# Nanobody interface edits against a Paraburkholderia RidA

The target was the enamine deaminase RidA from Paraburkholderia, a YjgF/YER057c/UK114 family protein that clears reactive enamine intermediates. The site comprised a helical surface and its adjoining loops, and the binder was a 117-residue nanobody (VHH).

Target sequence: MAHTTVDVGISRHIFKYSDALIIEPNQRWYITSGTPGMDKNGNLPDGIEAQARLAWGNILEGLEKAGMGPQNIVKVVSTLINKDDIQTYGRVRAEILGDVRPAFMLSVVNQMVNPRMLVEVEVFAAGK

Starting binder sequence: QVQLQESGGGLVQPGGSLRLSCAASGSDSDIFNAGWYRQAPGKQREPVAISLARRFTNYAEPVKGRFTISRDNAQNKVYLQMNSLKPEDTAVYYCWLIKYTEAVLSWGQGTQVTVSS

All structures and binding outcomes were computed predictions rather than laboratory measurements. Residues were numbered sequentially along each chain, not by an antibody scheme.

In the starting model, CDR1 and CDR2 met the target's helical stretch from R53 to E64, while CDR2 and the framework lay against target E95 and I96. CDR3 reached from the E49 end of that helix to the target's D39–P45 loop. Each candidate was made from the best design so far, called the parent, which was replaced only when predicted binding improved.

## CDR3 and the aromatic residue of CDR2

T101->S was predicted to be neutral for binding. This CDR3 residue kept its backbone hydrogen bond to target N41 but no longer packed against it, suggesting that the threonine methyl group contributed little.

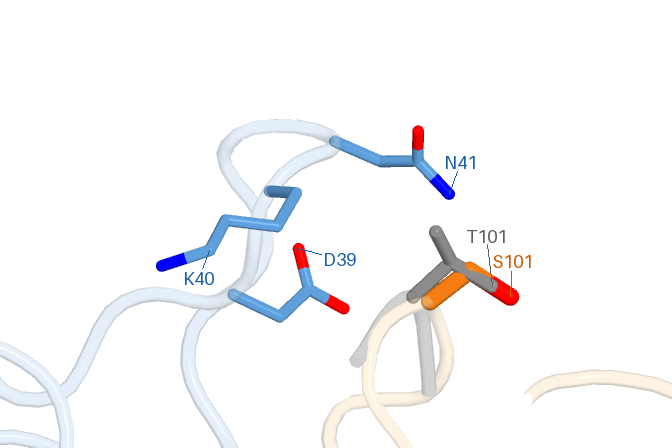
T101->S beside target D39, K40 and N41, with the old side chain in gray, the new one in orange and target residues in blue. Each close-up shows one of several predicted models, with close polar atoms joined by dashes; some don't hold up in repeat predictions, and the text doesn't count them.

With F56->A in place, the binder was expected to bind much worse. In the parent, this CDR2 ring rested against target L60, P70 and I96, and its backbone hydrogen-bonded to target E64. The candidate could not be placed reliably, plausibly because alanine was too small to cover that hydrophobic patch.

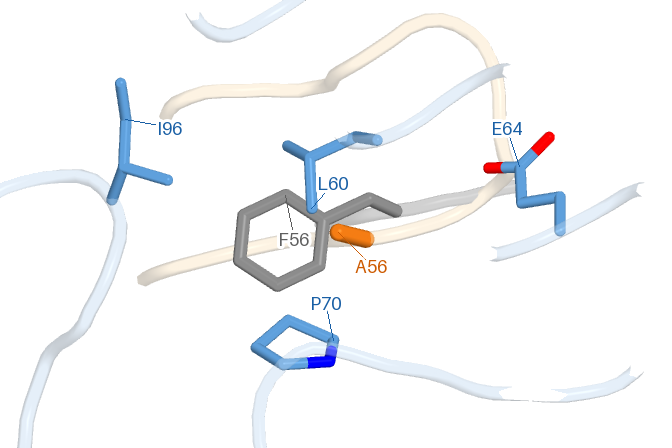
F56->A laid onto the parent's pose, with target L60, E64, P70 and I96.

The L105->I candidate underperformed the parent in predicted binding. The CDR3 leucine had touched target E49 and A50, whereas isoleucine reached only A50. Binder W107 picked up a contact with E49, but this apparently did not compensate for a side chain branched closer to the backbone.

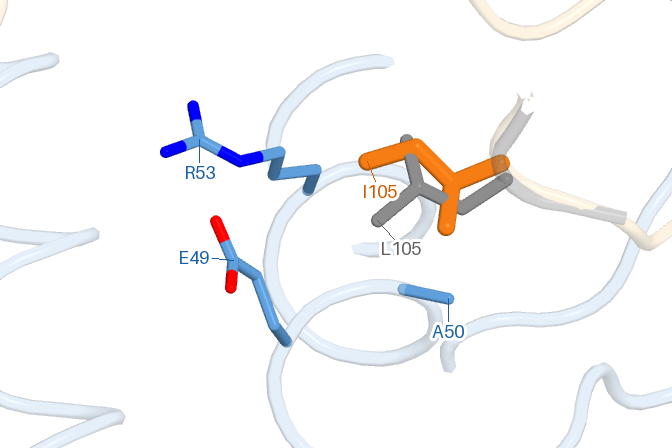
L105->I near target E49, A50 and R53.

Where F56->Y/T101->R/E102->D was made, modelled affinity climbed, and this candidate became the parent. Y56 retained the phenylalanine's contacts and added a hydrogen bond to the backbone of target I96. In CDR3, R101 gained packing against target K40 and a further hydrogen bond to N41, while D102, like the glutamate, only grazed target D39. Binder A103 lost contact with target N43 and L44. The new hydrogen bonds may have helped, but no edit was tested alone.

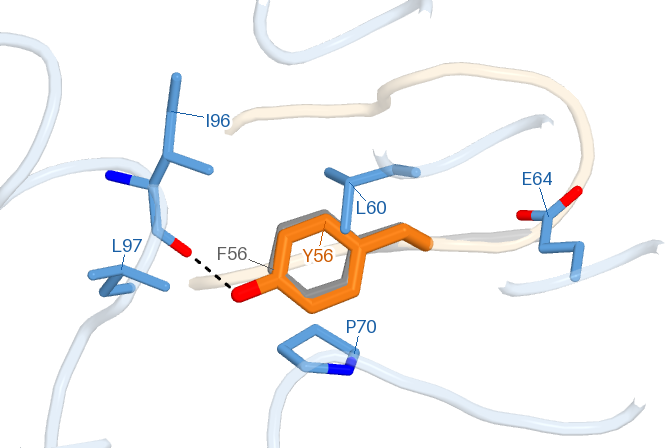
F56->Y with target L60, E64, P70, I96 and L97.

## Contacts along the target helices

The predicted effect of N33->Y was much weaker binding. The CDR1 asparagine had hydrogen-bonded to the backbone of target R53, whereas tyrosine merely lay against that residue. Binder F32, Y37 and A53 also lost packing against target N58, E95 and L60, respectively, suggesting that the bulky ring disturbed the surrounding fit.

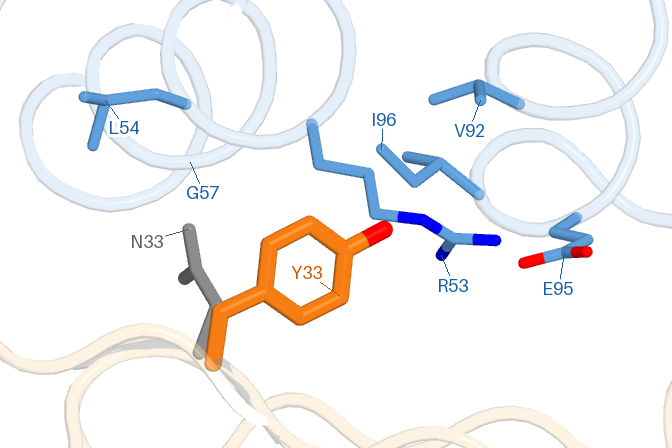
N33->Y among target R53, L54, G57, E95 and I96.

F32->Y/N58->Y/L105->Y was computed to be strongly unfavorable for binding. In the parent, F32 in CDR1 lay across target L54, G57, N58 and E61, the binder's own N58 in CDR2 hydrogen-bonded to the backbone of target E95, and L105 met target E49 and A50. Larger side chains may have crowded these sites, but no dependable complex emerged to show which mattered.

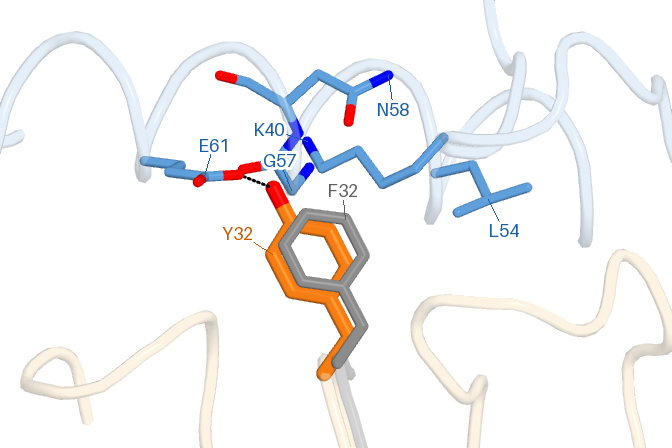
F32->Y with target L54, G57, N58 and E61.

Carrying L52->V/Y100->F/L105->A, the binder was predicted to bind far worse, and its position on the target was uncertain. L52 in CDR2 had contacted target L60 and I96, and Y100 in CDR3 had contacted target K40. Shortening both leucines plausibly removed hydrophobic packing, although this could not be separated from loss of the tyrosine hydroxyl.

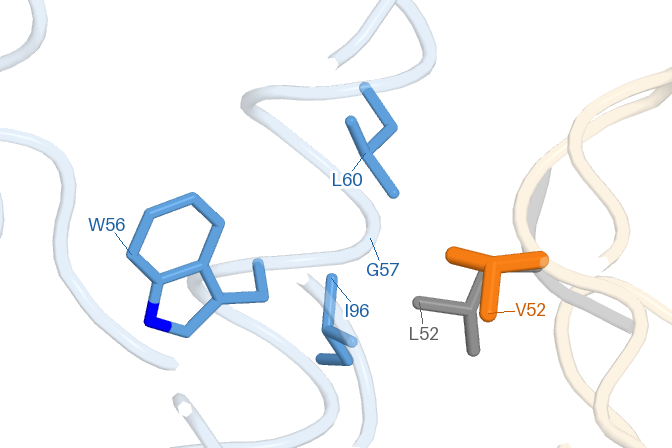
L52->V near target W56, G57, L60 and I96.

Modelled binding of the I50->F/R55->W/L105->Y candidate fell far below the parent's. In CDR2, I50 had rested on target E95 and I96, and the R55 backbone had hydrogen-bonded to target E64. The added aromatic bulk may not have fitted, but no trustworthy arrangement was obtained. L105->Y had again appeared in a large loss, though never by itself.

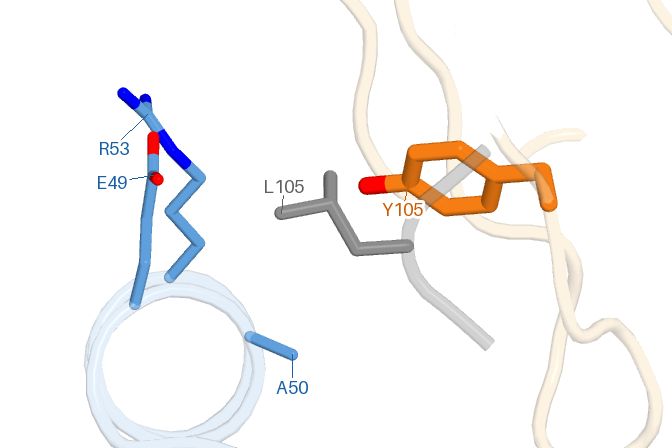
L105->Y laid onto the parent's pose, with target E49, A50 and R53.

## CDR3 and the margins of the site

With I98->N, predicted affinity dropped sharply, and the binder had no well-defined placement. This CDR3 isoleucine had only brushed target A50, R53 and L54 in the parent, so direct contacts did not explain the size of the loss. A nonpolar side chain may have been needed to support the loop's shape.

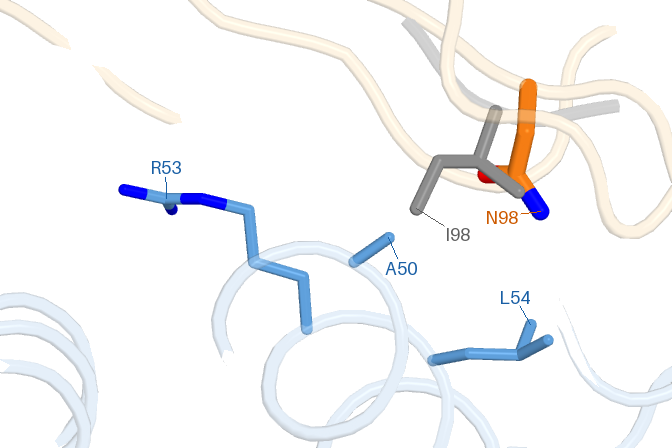
I98->N beside target A50, R53 and L54.

The expected effect of Y100->N was stronger binding, and the edit was carried forward. Like tyrosine, asparagine packed against target K40 and formed a backbone-to-backbone hydrogen bond with it. The ring thus appeared dispensable, although the unchanged contacts left the gain unexplained.

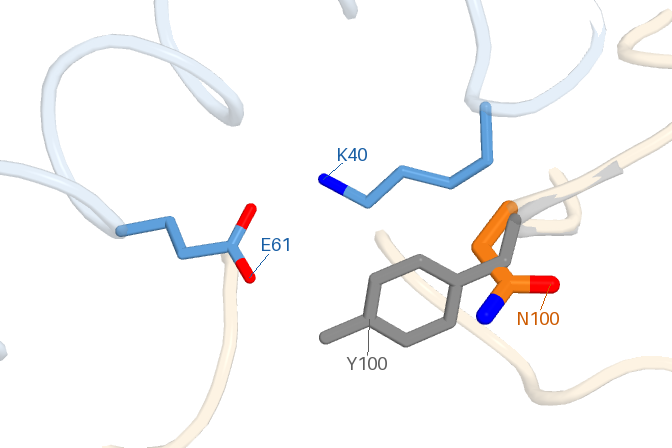
Y100->N with target K40 and E61.

Binder N58->Y, now made alone, was predicted to be highly unfavorable. The hydrogen bond to the backbone of target E95 disappeared, and tyrosine only skimmed E95 and G98. Binder Y37 and I50 lost packing against target E95 and I96, respectively, and binder K64 lost a salt bridge to target D99. A compact amide apparently suited this stretch of backbone better than a ring.

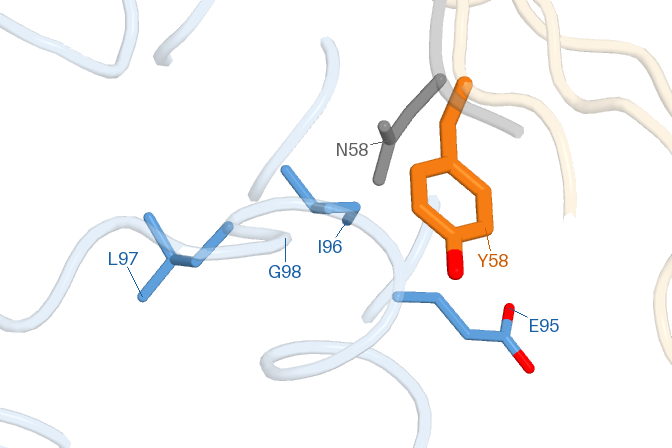
Binder N58->Y near target E95, I96, L97 and G98.

With F32->N/A53->G/R101->T in place, the binder was expected to bind worse. Of the phenylalanine's broad footprint, N32 retained only target L54. G53 in CDR2 gave up the alanine's packing against target L60 and E61, and T101 still touched target N41 but lost the hydrogen bond to it and the contact with K40. New contacts from binder I98 to target R53 and L54 seemingly did not offset the combined losses.

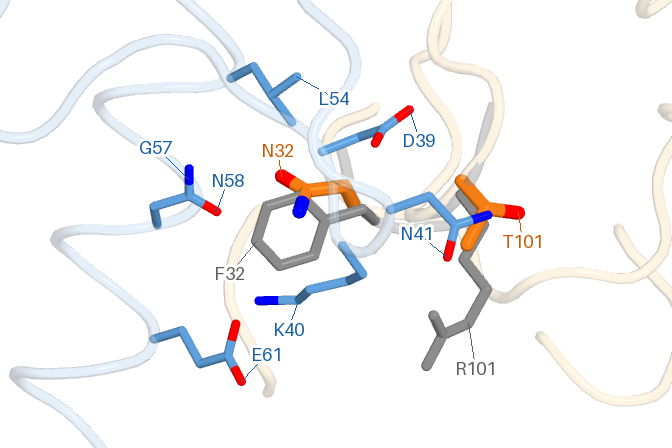
F32->N and R101->T with target K40, N41, L54, G57, N58 and E61.

The V104->Y candidate trailed the parent in computed binding. Both side chains at this CDR3 position made only marginal contact with target P45, so the contacts offered no explanation.

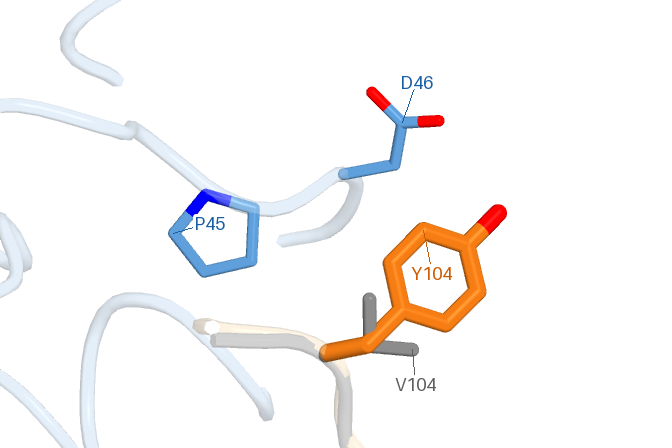
V104->Y beside target P45 and D46.

## CDR2 and CDR1 on the central helix

Where L52->M was made, predicted affinity rose, and the candidate became the parent. Methionine kept the leucine's contacts with target W56, L60 and I96 and also reached R53. Its longer, flexible, unbranched side chain probably fitted this largely hydrophobic surface more fully.

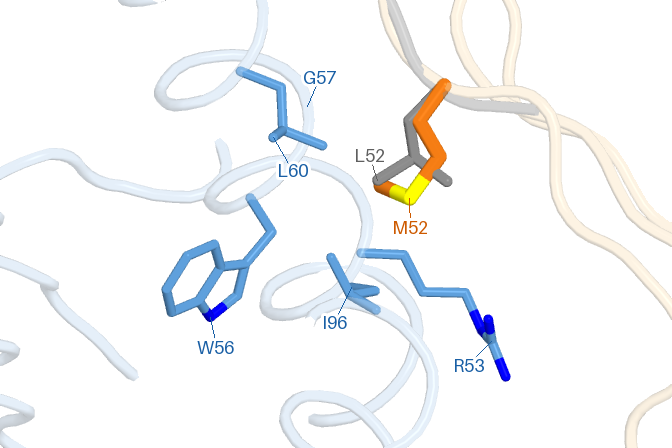
L52->M among target R53, W56, G57, L60 and I96.

The modelled effect of A53->K was much weaker binding. Lysine kept contact with target E61 but lost L60. Binder F32 also parted from target E61, and the backbones of binder R54 and R55 lost their hydrogen bonds to target E64. Despite the nearby acidic residues, the long cationic side chain seemed to displace CDR2 from a site suited to a methyl group.

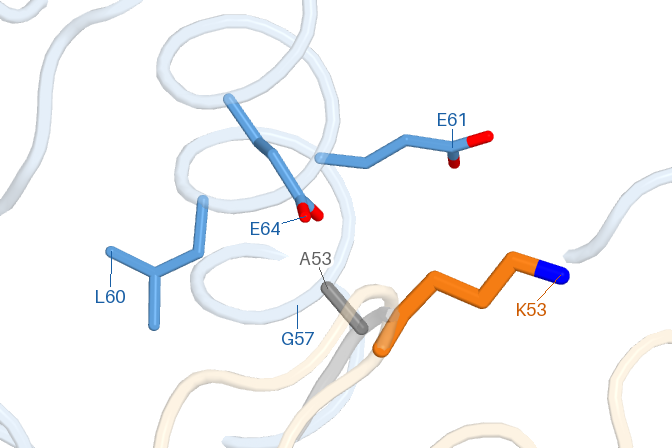
A53->K with target G57, L60, E61 and E64.

R55->A was neutral for predicted binding and was not carried forward. The hydrogen bond to target E64 persisted because it came from the binder's backbone, which probably explained why the arginine side chain could be spared.

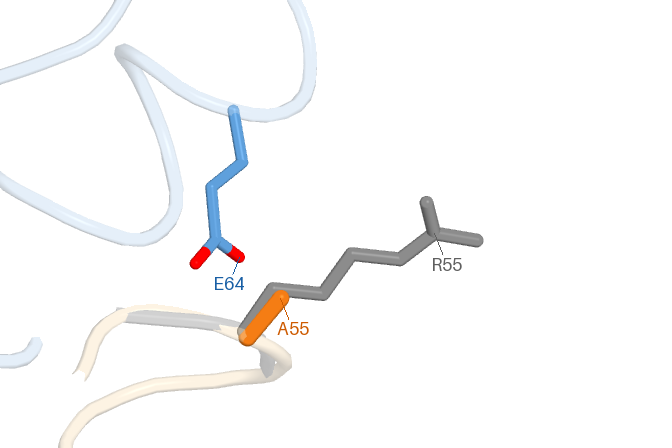
R55->A beside target E64.

With N33->K in place, the binder was predicted to bind far worse. Lysine exchanged the hydrogen bond to the backbone of target R53 for packing against L54 and G57. Binder I98 and A103 gained contact with target L54, but F32 lost target N58 and E61, and M52 lost target W56. As with tyrosine, a larger residue appeared both to remove a specific bond and to unsettle its neighbors.

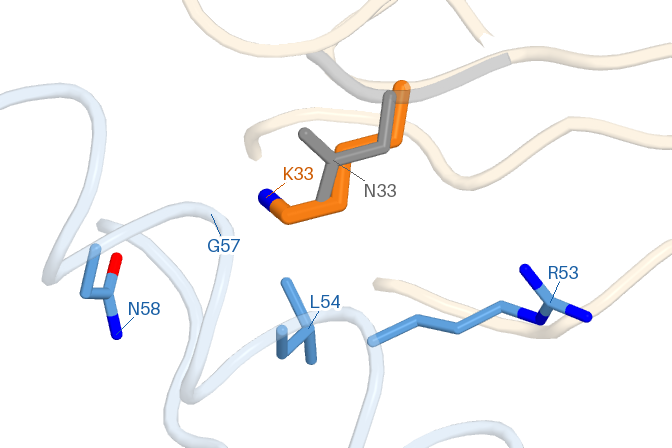
N33->K near target R53, L54, G57 and N58.

## The interface as a whole

The best design carried L52->M/F56->Y/Y100->N/T101->R/E102->D. Its predicted binding was far better than that of the starting design, and its interface was modelled with confidence.

Final binder sequence: QVQLQESGGGLVQPGGSLRLSCAASGSDSDIFNAGWYRQAPGKQREPVAISMARRYTNYAEPVKGRFTISRDNAQNKVYLQMNSLKPEDTAVYYCWLIKNRDAVLSWGQGTQVTVSS

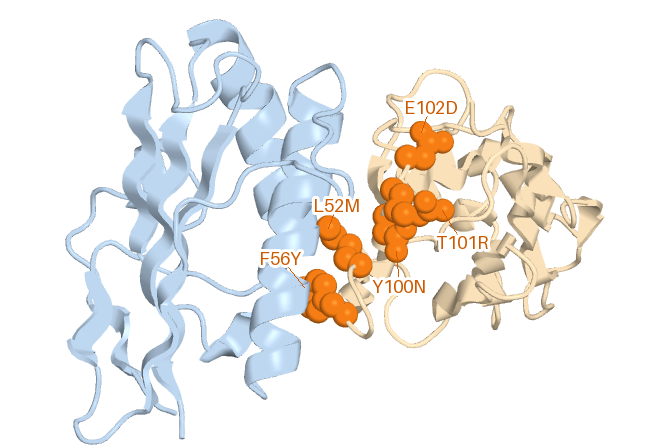
The whole final complex, with the target in pale blue, the binder in pale orange and side chains that differ from the start as orange spheres.

The predictions favored hydrophobic coverage of target W56, L60, P70 and I96, supplied by methionine at binder position 52 and an aromatic ring at 56, with I50 alongside. They also favored asparagine at binder positions 33 and 58 for hydrogen bonds to the target backbone, alanine at 53, isoleucine at 98, valine at 104 and leucine at 105. Binder F32 spanned the central helix but was edited only in combination, while Y37 and W96 engaged target R53 and were never varied.

Where hydrogen bonds came from the binder's backbone, toward target E64, K40 and N41, side chains had more latitude. In the models, position 55 accepted alanine, 100 did better with asparagine than tyrosine, and 101 tolerated serine and held arginine in the best design. The predictions argued against bulky replacements at binder positions 33, 53 and 58, removal of the ring at 56 and a polar amide at 98. Overall, they favored extending existing packing while leaving the hydrogen bonds to and from backbone undisturbed.